User: My starting design is an antibody Fv against the S1 motif domain of the exosome complex exonuclease dis3 from Schizosaccharomyces pombe.

Target: GQALKGGVAEEDAYVIKVFKNGFVVFIARFGLEGIVYTKSLSSVLEPNVEYVEDEYKLNIEIRDQPKPQTVQIQMFQQVRVRVTTVRDEHSGKQKVQITLV

Starting design: VH: EVQLVQSGAEVKKPGESLKISCKGSGYSFTLHLMGWVRQMPGKGLEWMGMIYPQFGFSYYSEKFKVQVTISADKSISTAYLQWSSLKASDTAMYYCARLAFKKSLAVDYWGQGTLVTVSS VL: DIVMTQTPLSLSVTPGQPASISCRSSQSLDLEYGNLTLHWYLQKPGQSPQLLIYEASKRFSGVPDRFSGSGSGTDFTLKISRVEAEDVGVYYCMQGTQVGRTFGQGTKVEIK

Modelled complex:
């Protein structure tokens, strides 16, 4: 489904690229790609990120909580994402914003 | 070795149905999208749509959305392009096209083409 | 839909001389994480198309280094440093954004 007015959709997605600061997913229902930045995984402190390039993996330590949480992201992993449609004020174009659920 | 092998040429009459196929081999079929491209006689390439065989979701260009059906059978690594009622204007060469996620969904391998001729 | 405009539509080249083909999109092809959605294909006479350049500038496996691609935003160029007889055919640029996928109209390259 399409995002509602300021609303969101939760969708199945697959990791198709891995970078030092994030990863790209393909959202199967819509046939859309989007980047998820590691900094979007936390709200206060930037996460500690270990990029294992030769394994196409990110090991992400989220430090916003008293007990840090660790997330591993790797190529072709299935993830759940939150998808919103927003307008980029700089370009005027609609963009898809994607975060992990 | 990656290969995309398409079904043979077809000669049809207007109003008939048709389903052409593209069998992929030499790679993991479900880890790639499969697209279809039309080339009318003497003309350039036109993107028709694609399918994600793992899930069966198809994604169509607006021009072709109601004209054709794109499907796949992942158990035999085969994608299909189908018309319920052919028109003479469907006369064209049709290519299947493997899209690679690692190449930003470039088409990295193409089928040999299936010529479809529709005439009365 | 994004319109892809190629120039020239036809090019006749003396063997061994360079060739340059331009592809212009009606909207920027830049992505947040790079401008990687522009690809180049060659269709030799009587053959299926084949990938030459992906992500604007990356040569596909087996493509000779005389082929190079460049560009960003709306303007992209394919260059052949020395045209050979095997390079004849029709060259297409293609974009693949979330808006859709479209080919340019093609550039026919012939040897004089």
């Amino acid at each position: 489904g399409q995002a509602l007015k300021g609303g969101v959709a939760e969708e199945d997605a697959y990791v198709i690229k891995v970078f030092k600061n994030g990863f790209v997913v393909f959202i199967a229902r819509f046939g859309l790609e989007g980047i998820v930045y590691t900094k979007s995984l936390s709200s206060v402190l930037e996460p500690n990120v270990e990029y294992v390039e030769d394994e196409y993996k990110l090991n992400i330590e989220i430090r916003d909580q008293p007990k840090p949480q660790t997330v591993q992201i790797q190529m072709f992993q299935q993830v759940r994402v939150r998808v919103t449609t927003v307008r980029d004020e700089h370009s005027g174009k609609q963009k898809v914003q994607i975060t992990l659920v | 070795e990656v290969q995309l092998v398409q079904s043979g040429a077809e000669v049809k009459k207007p109003g008939e149905s048709l389903k052409i196929s593209c069998k992929g081999s030499g790679y993991s079929f479900t880890l790639h999208l499969m697209g279809w491209v039309r080339q009318m006689p003497g003309k350039g390439l036109e993107w028709m749509g694609m399918i994600y065989p793992q899930f069966g979701f198809s994604y169509y260009s607006e021009k072709f959305k109601v004209q054709v059906t794109i499907s796949a059978d992942k158990s035999i690594s085969t994608a299909y392009l189908q018309w319920s009622s052919l028109k003479a204007s469907d006369t064209a060469m049709y290519y299947c096209a493997r899209l690679a996620f690692k190449k930003s969904l470039a088409v990295d391998y193409w089928g040999q083409g299936t010529l479809v001729t529709v005439s009365s | 839909d994004i319109v892809m405009t190629q120039t020239p539509l036809s090019l006749s080249v003396t063997p061994g001389q360079p060739a340059s083909i331009s592809c212009r999109s009606s909207q920027s092809l830049d992505l947040e994480y790079g401008n990687l959605t522009l690809h180049w294909y060659l269709q030799k006479p009587g053959q299926s198309p084949q990938l030459l350049i992906y992500e604007a500038s990356k040569r596909f496996s087996g493509v000779p280094d005389r082929f190079s691609g460049s560009g960003s935003g709306t303007d992209f160029t394919l260059k052949i440093s020395r045209v050979e007889a095997e390079d004849v055919g029709v060259y297409y640029c293609m974009q693949g954004t979330q808006v859709g996928r479209t080919f340019g109209q093609g550039t026919k390259v012939e040897i004089k």

How does it sit?

Expert: It lies across a surface made mostly of strands. With each chain numbered sequentially, heavy-chain L33, Y52, Y59 and F101 gather around target F26, while CDR-H2 covers the target loop at A28. Light-chain Y33 rests on target F19, V24 and I35, near two charged target residues, K17 and E33. All structures and outcomes here are computed, and none has been checked by experiment. Each trial is compared with the parent, the best design so far.

User: What does heavy-chain L31H + F55P with light-chain N35D do?

Expert: Heavy-chain L31 grazes target F76 and heavy-chain F55 lies against target Y14 and A28, while light-chain N35 has no steady partner. The combination is predicted to be helpful and becomes the parent. H31 settles onto F76, P55 keeps both neighbors, and D35 takes over a salt bridge to target K17 from light-chain E55. Heavy-chain Y52 loses target A28. The added packing or the relocated charge pair may explain the gain, but neither is isolated.

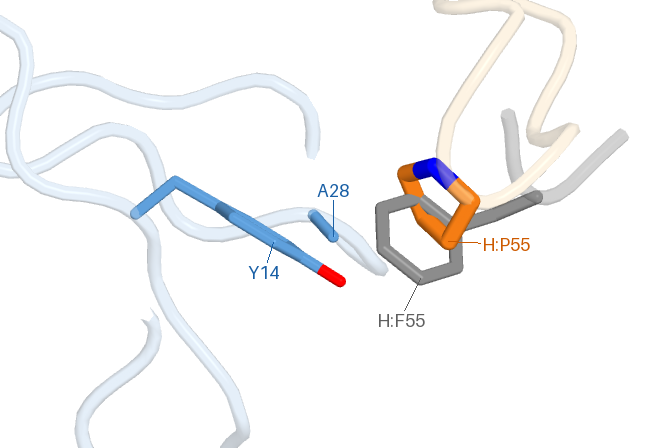
Heavy-chain F55P beside target Y14 and A28, with the old side chain gray, the new one orange and target residues blue. Dashes in these pictures mark polar contacts in a single prediction; the description keeps to bonds found in a majority of the models.

User: And heavy-chain F101Y?

Expert: F101, in CDR-H3, presses against target I16 and F26. The substitution is predicted to be very damaging, and the binder can no longer be placed reliably. Tyrosine adds only a hydroxyl, so this hydrophobic spot probably lacks room or a hydrogen-bond partner for it.

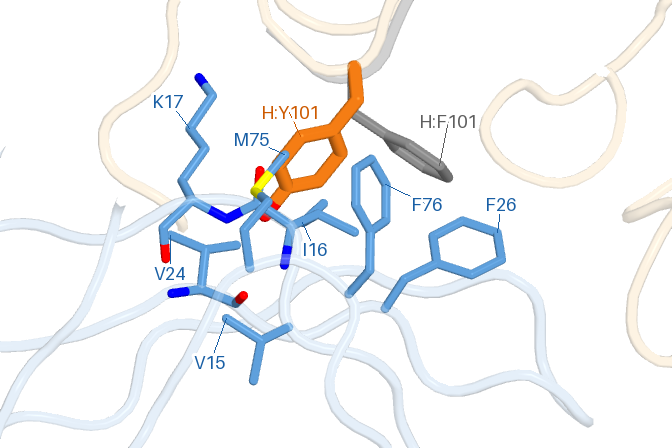
Heavy-chain F101Y laid onto the parent's pose, among target I16, V24, F26 and F76.

User: What about heavy-chain H31K + S104Q with light-chain E32I?

Expert: Heavy-chain H31 contacts target F76, heavy-chain S104 hydrogen-bonds to target K17, and light-chain E32 brushes target I35 and Y37. The calculation strongly disfavors this trial. No dependable pose emerges, so contacts cannot show which substitution is responsible.

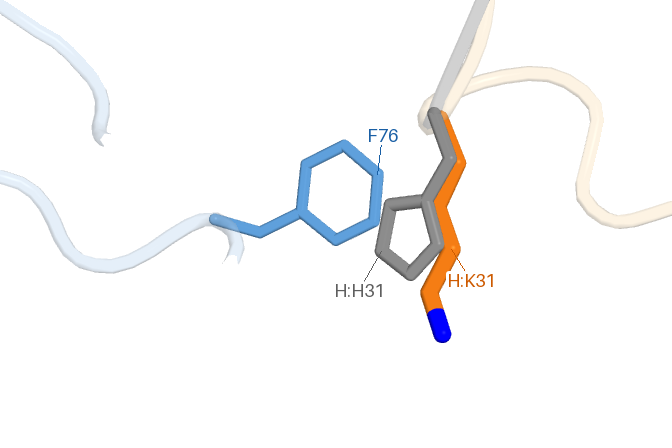
Heavy-chain H31K overlaid on the parent's pose, next to target F76.

User: How does heavy-chain F57H with light-chain Y33R fare?

Expert: Heavy-chain F57 lies on target A28 and R29. Light-chain Y33 covers target F19, V24 and I35 and hydrogen-bonds to target E33. The pair is predicted to be advantageous, and both are carried forward. H57 keeps A28, while R33 keeps F19 and I35 but brings its positive charge near target K17. These contacts do not explain the gain.

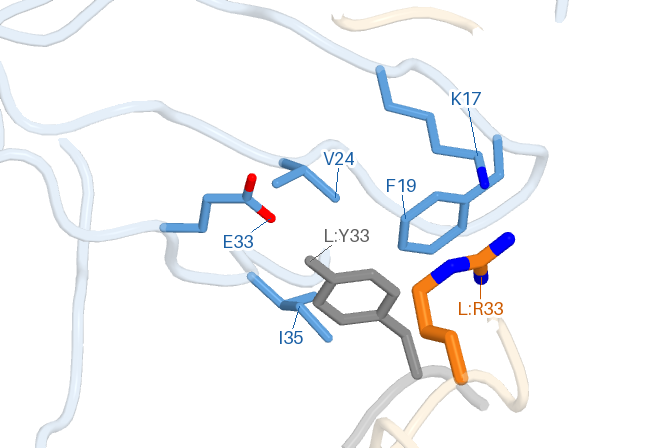
Light-chain Y33R with target K17, F19, V24, E33 and I35.

User: What if that position changes again, with light-chain R33W?

Expert: The arginine touches target F19 and I35, close to K17. This variant is expected to be a stronger binder and becomes the parent. Tryptophan spreads over target F19, V24, E33, G34 and I35. Its broad ring likely suits this largely hydrophobic strand surface, and it removes the like charge beside K17.

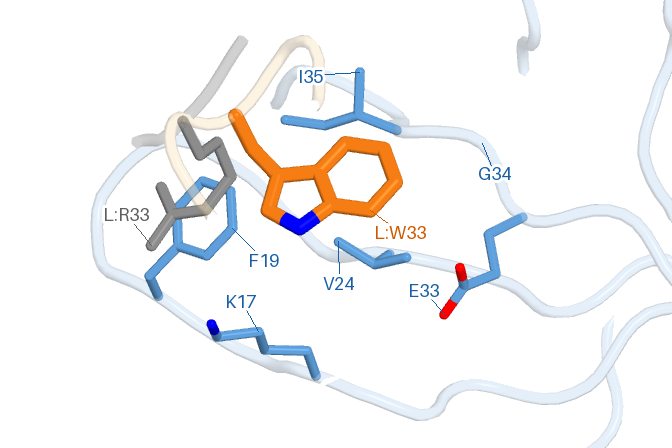
Light-chain R33W with target K17, F19, V24, E33, G34 and I35.

User: What happens with heavy-chain Y52L?

Expert: Y52, in CDR-H2, meets target Y14 and F26. Leucine is predicted to be harmful, so tyrosine stays. L52 reaches both residues and target A28, but heavy-chain Q54 loses target Y14 and heavy-chain P55 loses A28. The aromatic ring may help seat the surrounding loop.

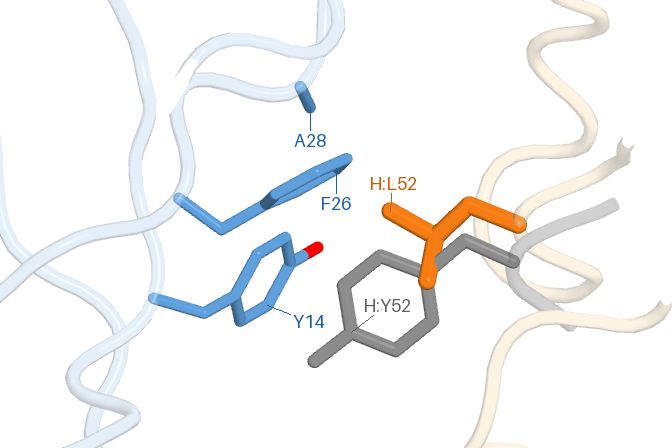
Heavy-chain Y52L beside target Y14, F26 and A28.

User: And heavy-chain H31A + L33D?

Expert: These CDR-H1 residues rest on target F76 and F26, respectively. Replacing them is predicted to be very harmful, leaving the pose uncertain. Alanine offers less surface, and aspartate would put a charge against a nonpolar ring; either could contribute.

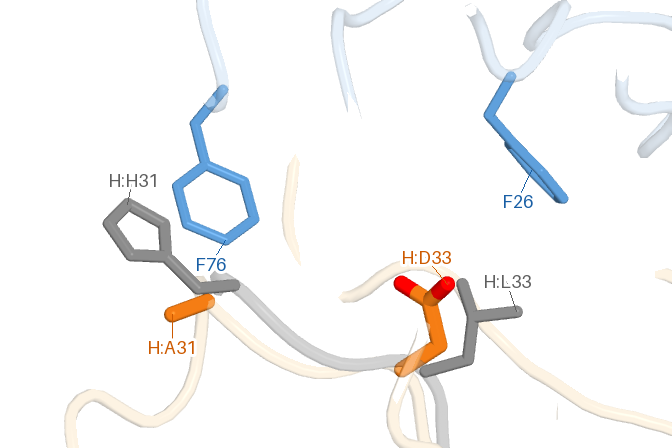
Heavy-chain H31A + L33D laid onto the parent's pose, with target F26 and F76.

User: What does light-chain W33M do?

Expert: W33 spans target F19, V24 and E33 through I35. A weaker binder is expected, and the parent stands. Methionine retains only I35, which suggests that a slim, flexible chain cannot cover this patch even though it is hydrophobic.

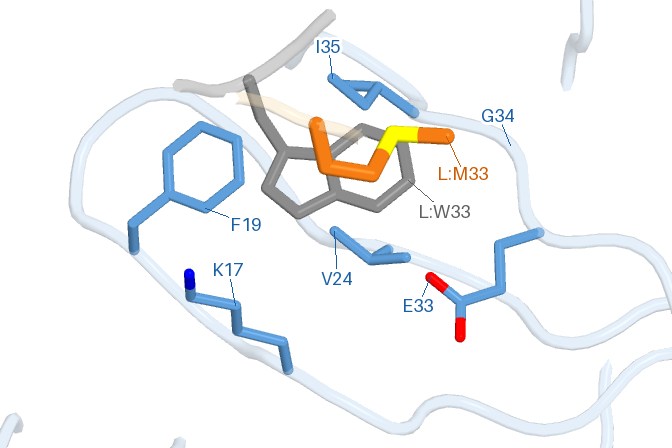
Light-chain W33M with target K17, F19, V24, E33, G34 and I35.

User: How about heavy-chain L105F?

Expert: L105, in CDR-H3, only skims target F26 and E33. Phenylalanine is predicted to be tolerated, with essentially no change, and is not kept. It sits against both residues and target I16, so more contact need not mean a better design.

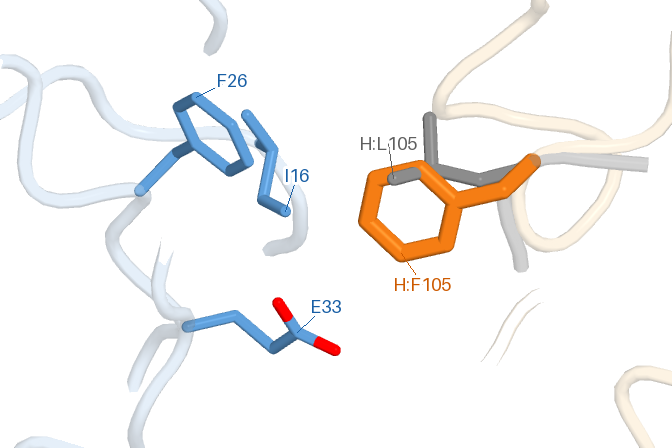
Heavy-chain L105F near target I16, F26 and E33.

User: And light-chain T37R?

Expert: T37, in CDR-L1, makes no consistent contact with the target. The substitution is favored by the calculation and joins the parent. Arginine forms a salt bridge with target E33, probably helping because it supplies the reach and charge that threonine lacks. Meanwhile, light-chain D35 gains packing against target K17, and light-chain Q98 loses target L32.

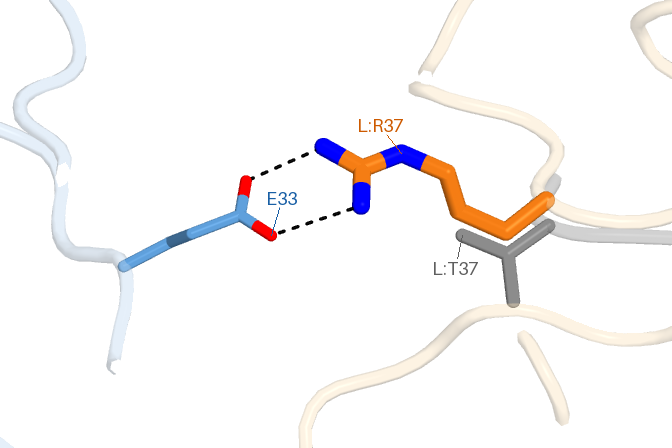
Light-chain T37R beside target E33.

User: What about heavy-chain L33T with light-chain R37E?

Expert: Heavy-chain L33 touches target F26, and light-chain R37 pairs with target E33. This trial is predicted to be severely damaging and yields no trustworthy pose. Glutamate could repel E33 and threonine could cover F26 less well, but their shares cannot be separated.

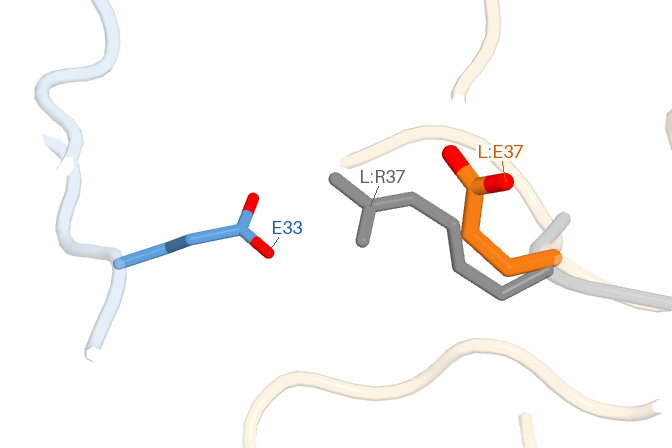
Light-chain R37E overlaid on the parent's pose, beside target E33.

User: How does heavy-chain H57E + Y59S + F101M fare?

Expert: H57 contacts target A28 and R29, and F101 contacts target I16 and F26. Y59 lies across target F26, A28, F30 and G31 and hydrogen-bonds to the A28 backbone. The variant is expected to be a much weaker binder. E57 merely grazes R29, S59 merely grazes A28, and M101 touches I16 and target F76 but not F26. Heavy-chain M50 picks up F26, yet heavy-chain Y52, Q54 and P55 each lose a contact. Dismantling the aromatic cluster around F26 is a plausible cause.

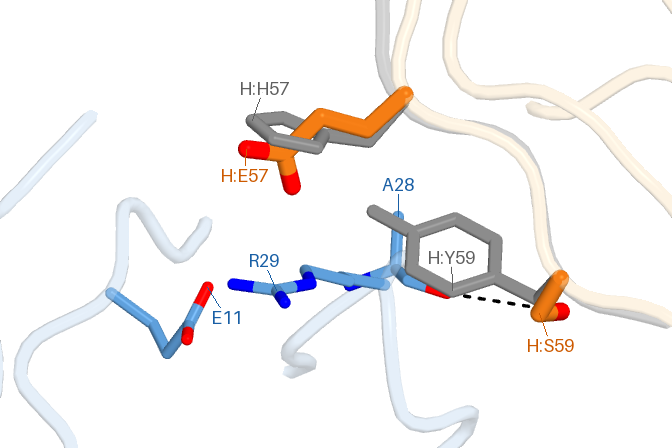
Heavy-chain H57E + Y59S near target E11, A28 and R29, with the parent laid onto the new pose.

User: What does heavy-chain M50L with light-chain Q98L do?

Expert: Heavy-chain M50 lightly touches target F26. Light-chain Q98, in CDR-L3, leans on target E33 and hydrogen-bonds to its backbone. The pair is heavily disfavored by the calculation. L50 has no steady contact, while L98 meets F26 and E33 without the hydrogen bond. Heavy-chain L33 and P55 also lose target F26 and A28, respectively. The missing polar anchor or altered heavy-chain seating may be responsible.

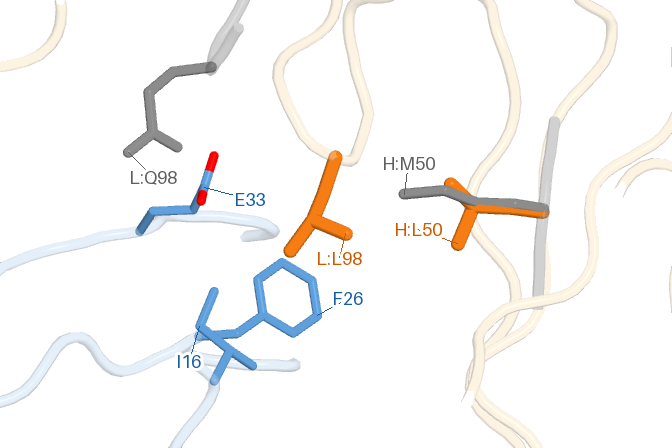
Heavy-chain M50L and light-chain Q98L near target I16, F26 and E33, with the parent laid onto the new pose.

User: And heavy-chain Y59R + L105T with light-chain D35Y?

Expert: Heavy-chain Y59 grips target F26 and the adjoining loop, heavy-chain L105 skims target E33, and light-chain D35 pairs with target K17. Together the substitutions are predicted to be highly harmful, and the binder's placement becomes unclear. Removing both an aromatic anchor and a salt bridge could account for that.

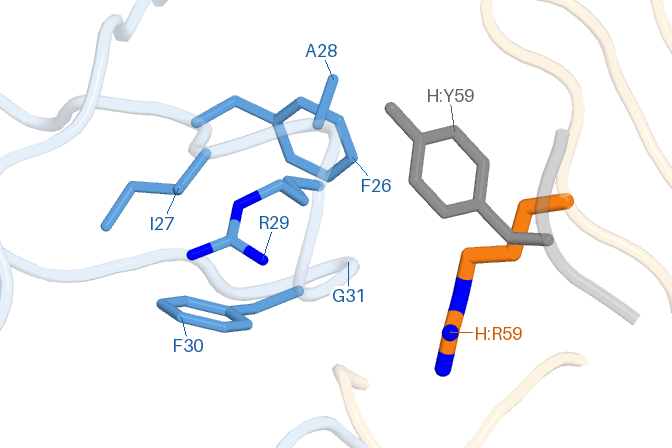
Heavy-chain Y59R with target F26 through G31.

User: What about heavy-chain L33W with light-chain E32Y?

Expert: Heavy-chain L33 sits on target F26. Light-chain E32 lies against target I35 and Y37, hydrogen-bonding to the latter. A far weaker binder is expected, with no reliable pose. The larger rings may crowd the interface, though neither is examined alone.

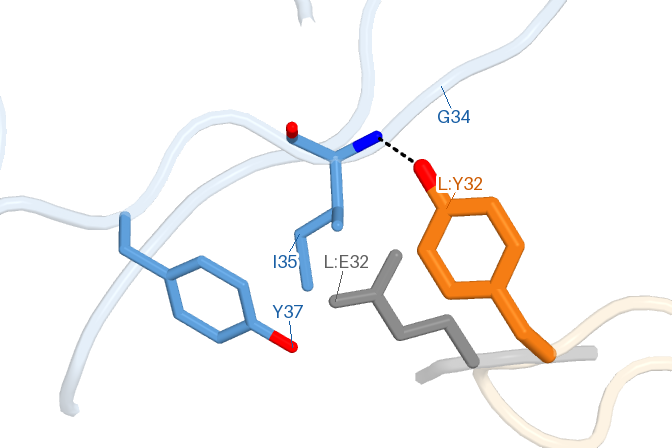
Light-chain E32Y beside target G34, I35 and Y37.

User: How does light-chain Q27W fare?

Expert: Q27, in CDR-L1, has no regular target partner. The substitution is predicted to be harmless but brings no gain, so the parent stays. Tryptophan finds no partner either, suggesting that this position lies outside the interface, although light-chain D35 loses its packing against target K17.

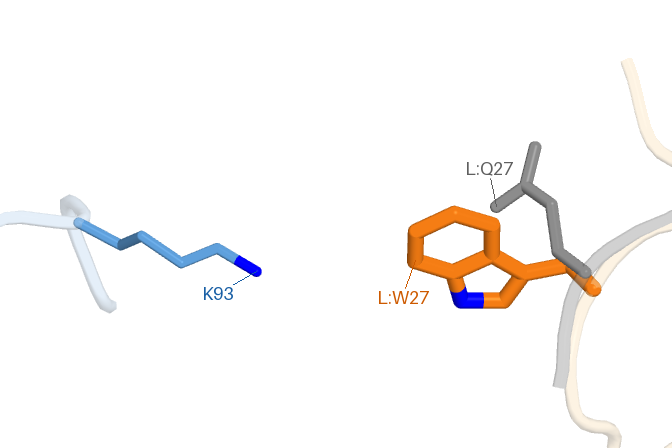
Light-chain Q27W with target K93.

User: Which design is best overall?

Expert: It carries heavy-chain L31H + F55P + F57H and light-chain Y33W + N35D + T37R. It is expected to be a much stronger binder than the start, and its interface is predicted with confidence.

Final design: VH: EVQLVQSGAEVKKPGESLKISCKGSGYSFTHHLMGWVRQMPGKGLEWMGMIYPQPGHSYYSEKFKVQVTISADKSISTAYLQWSSLKASDTAMYYCARLAFKKSLAVDYWGQGTLVTVSS VL: DIVMTQTPLSLSVTPGQPASISCRSSQSLDLEWGDLRLHWYLQKPGQSPQLLIYEASKRFSGVPDRFSGSGSGTDFTLKISRVEAEDVGVYYCMQGTQVGRTFGQGTKVEIK

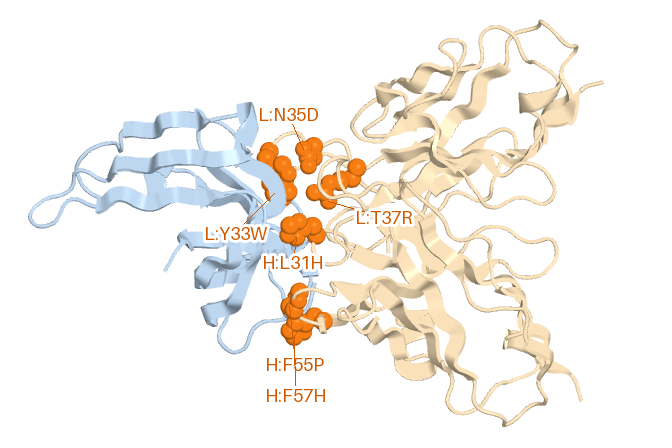
The whole final complex, with the target pale blue, the binder pale orange and side chains that differ from the start as orange spheres.

User: What does this target want from a binder?

Expert: The predictions favor hydrophobic and aromatic side chains around target F26, supplied by heavy-chain L33, Y52, Y59 and F101. On the target's F19, V24 and I35 patch, they favor a broad ring, with light-chain W33 ahead of arginine and methionine. They also favor opposite charges: light-chain R37 for target E33 and, less directly supported, light-chain D35 for target K17. Hydrogen bonds from heavy-chain Y59 and light-chain E32 and Q98 look worth keeping, as does heavy-chain H31 on target F76, though that evidence comes from combined substitutions.

The predictions argue against tyrosine at heavy-chain 101 and leucine at heavy-chain 52. More tentatively, they disfavor polar or bulky replacements for heavy-chain L33 and a negative charge facing target E33.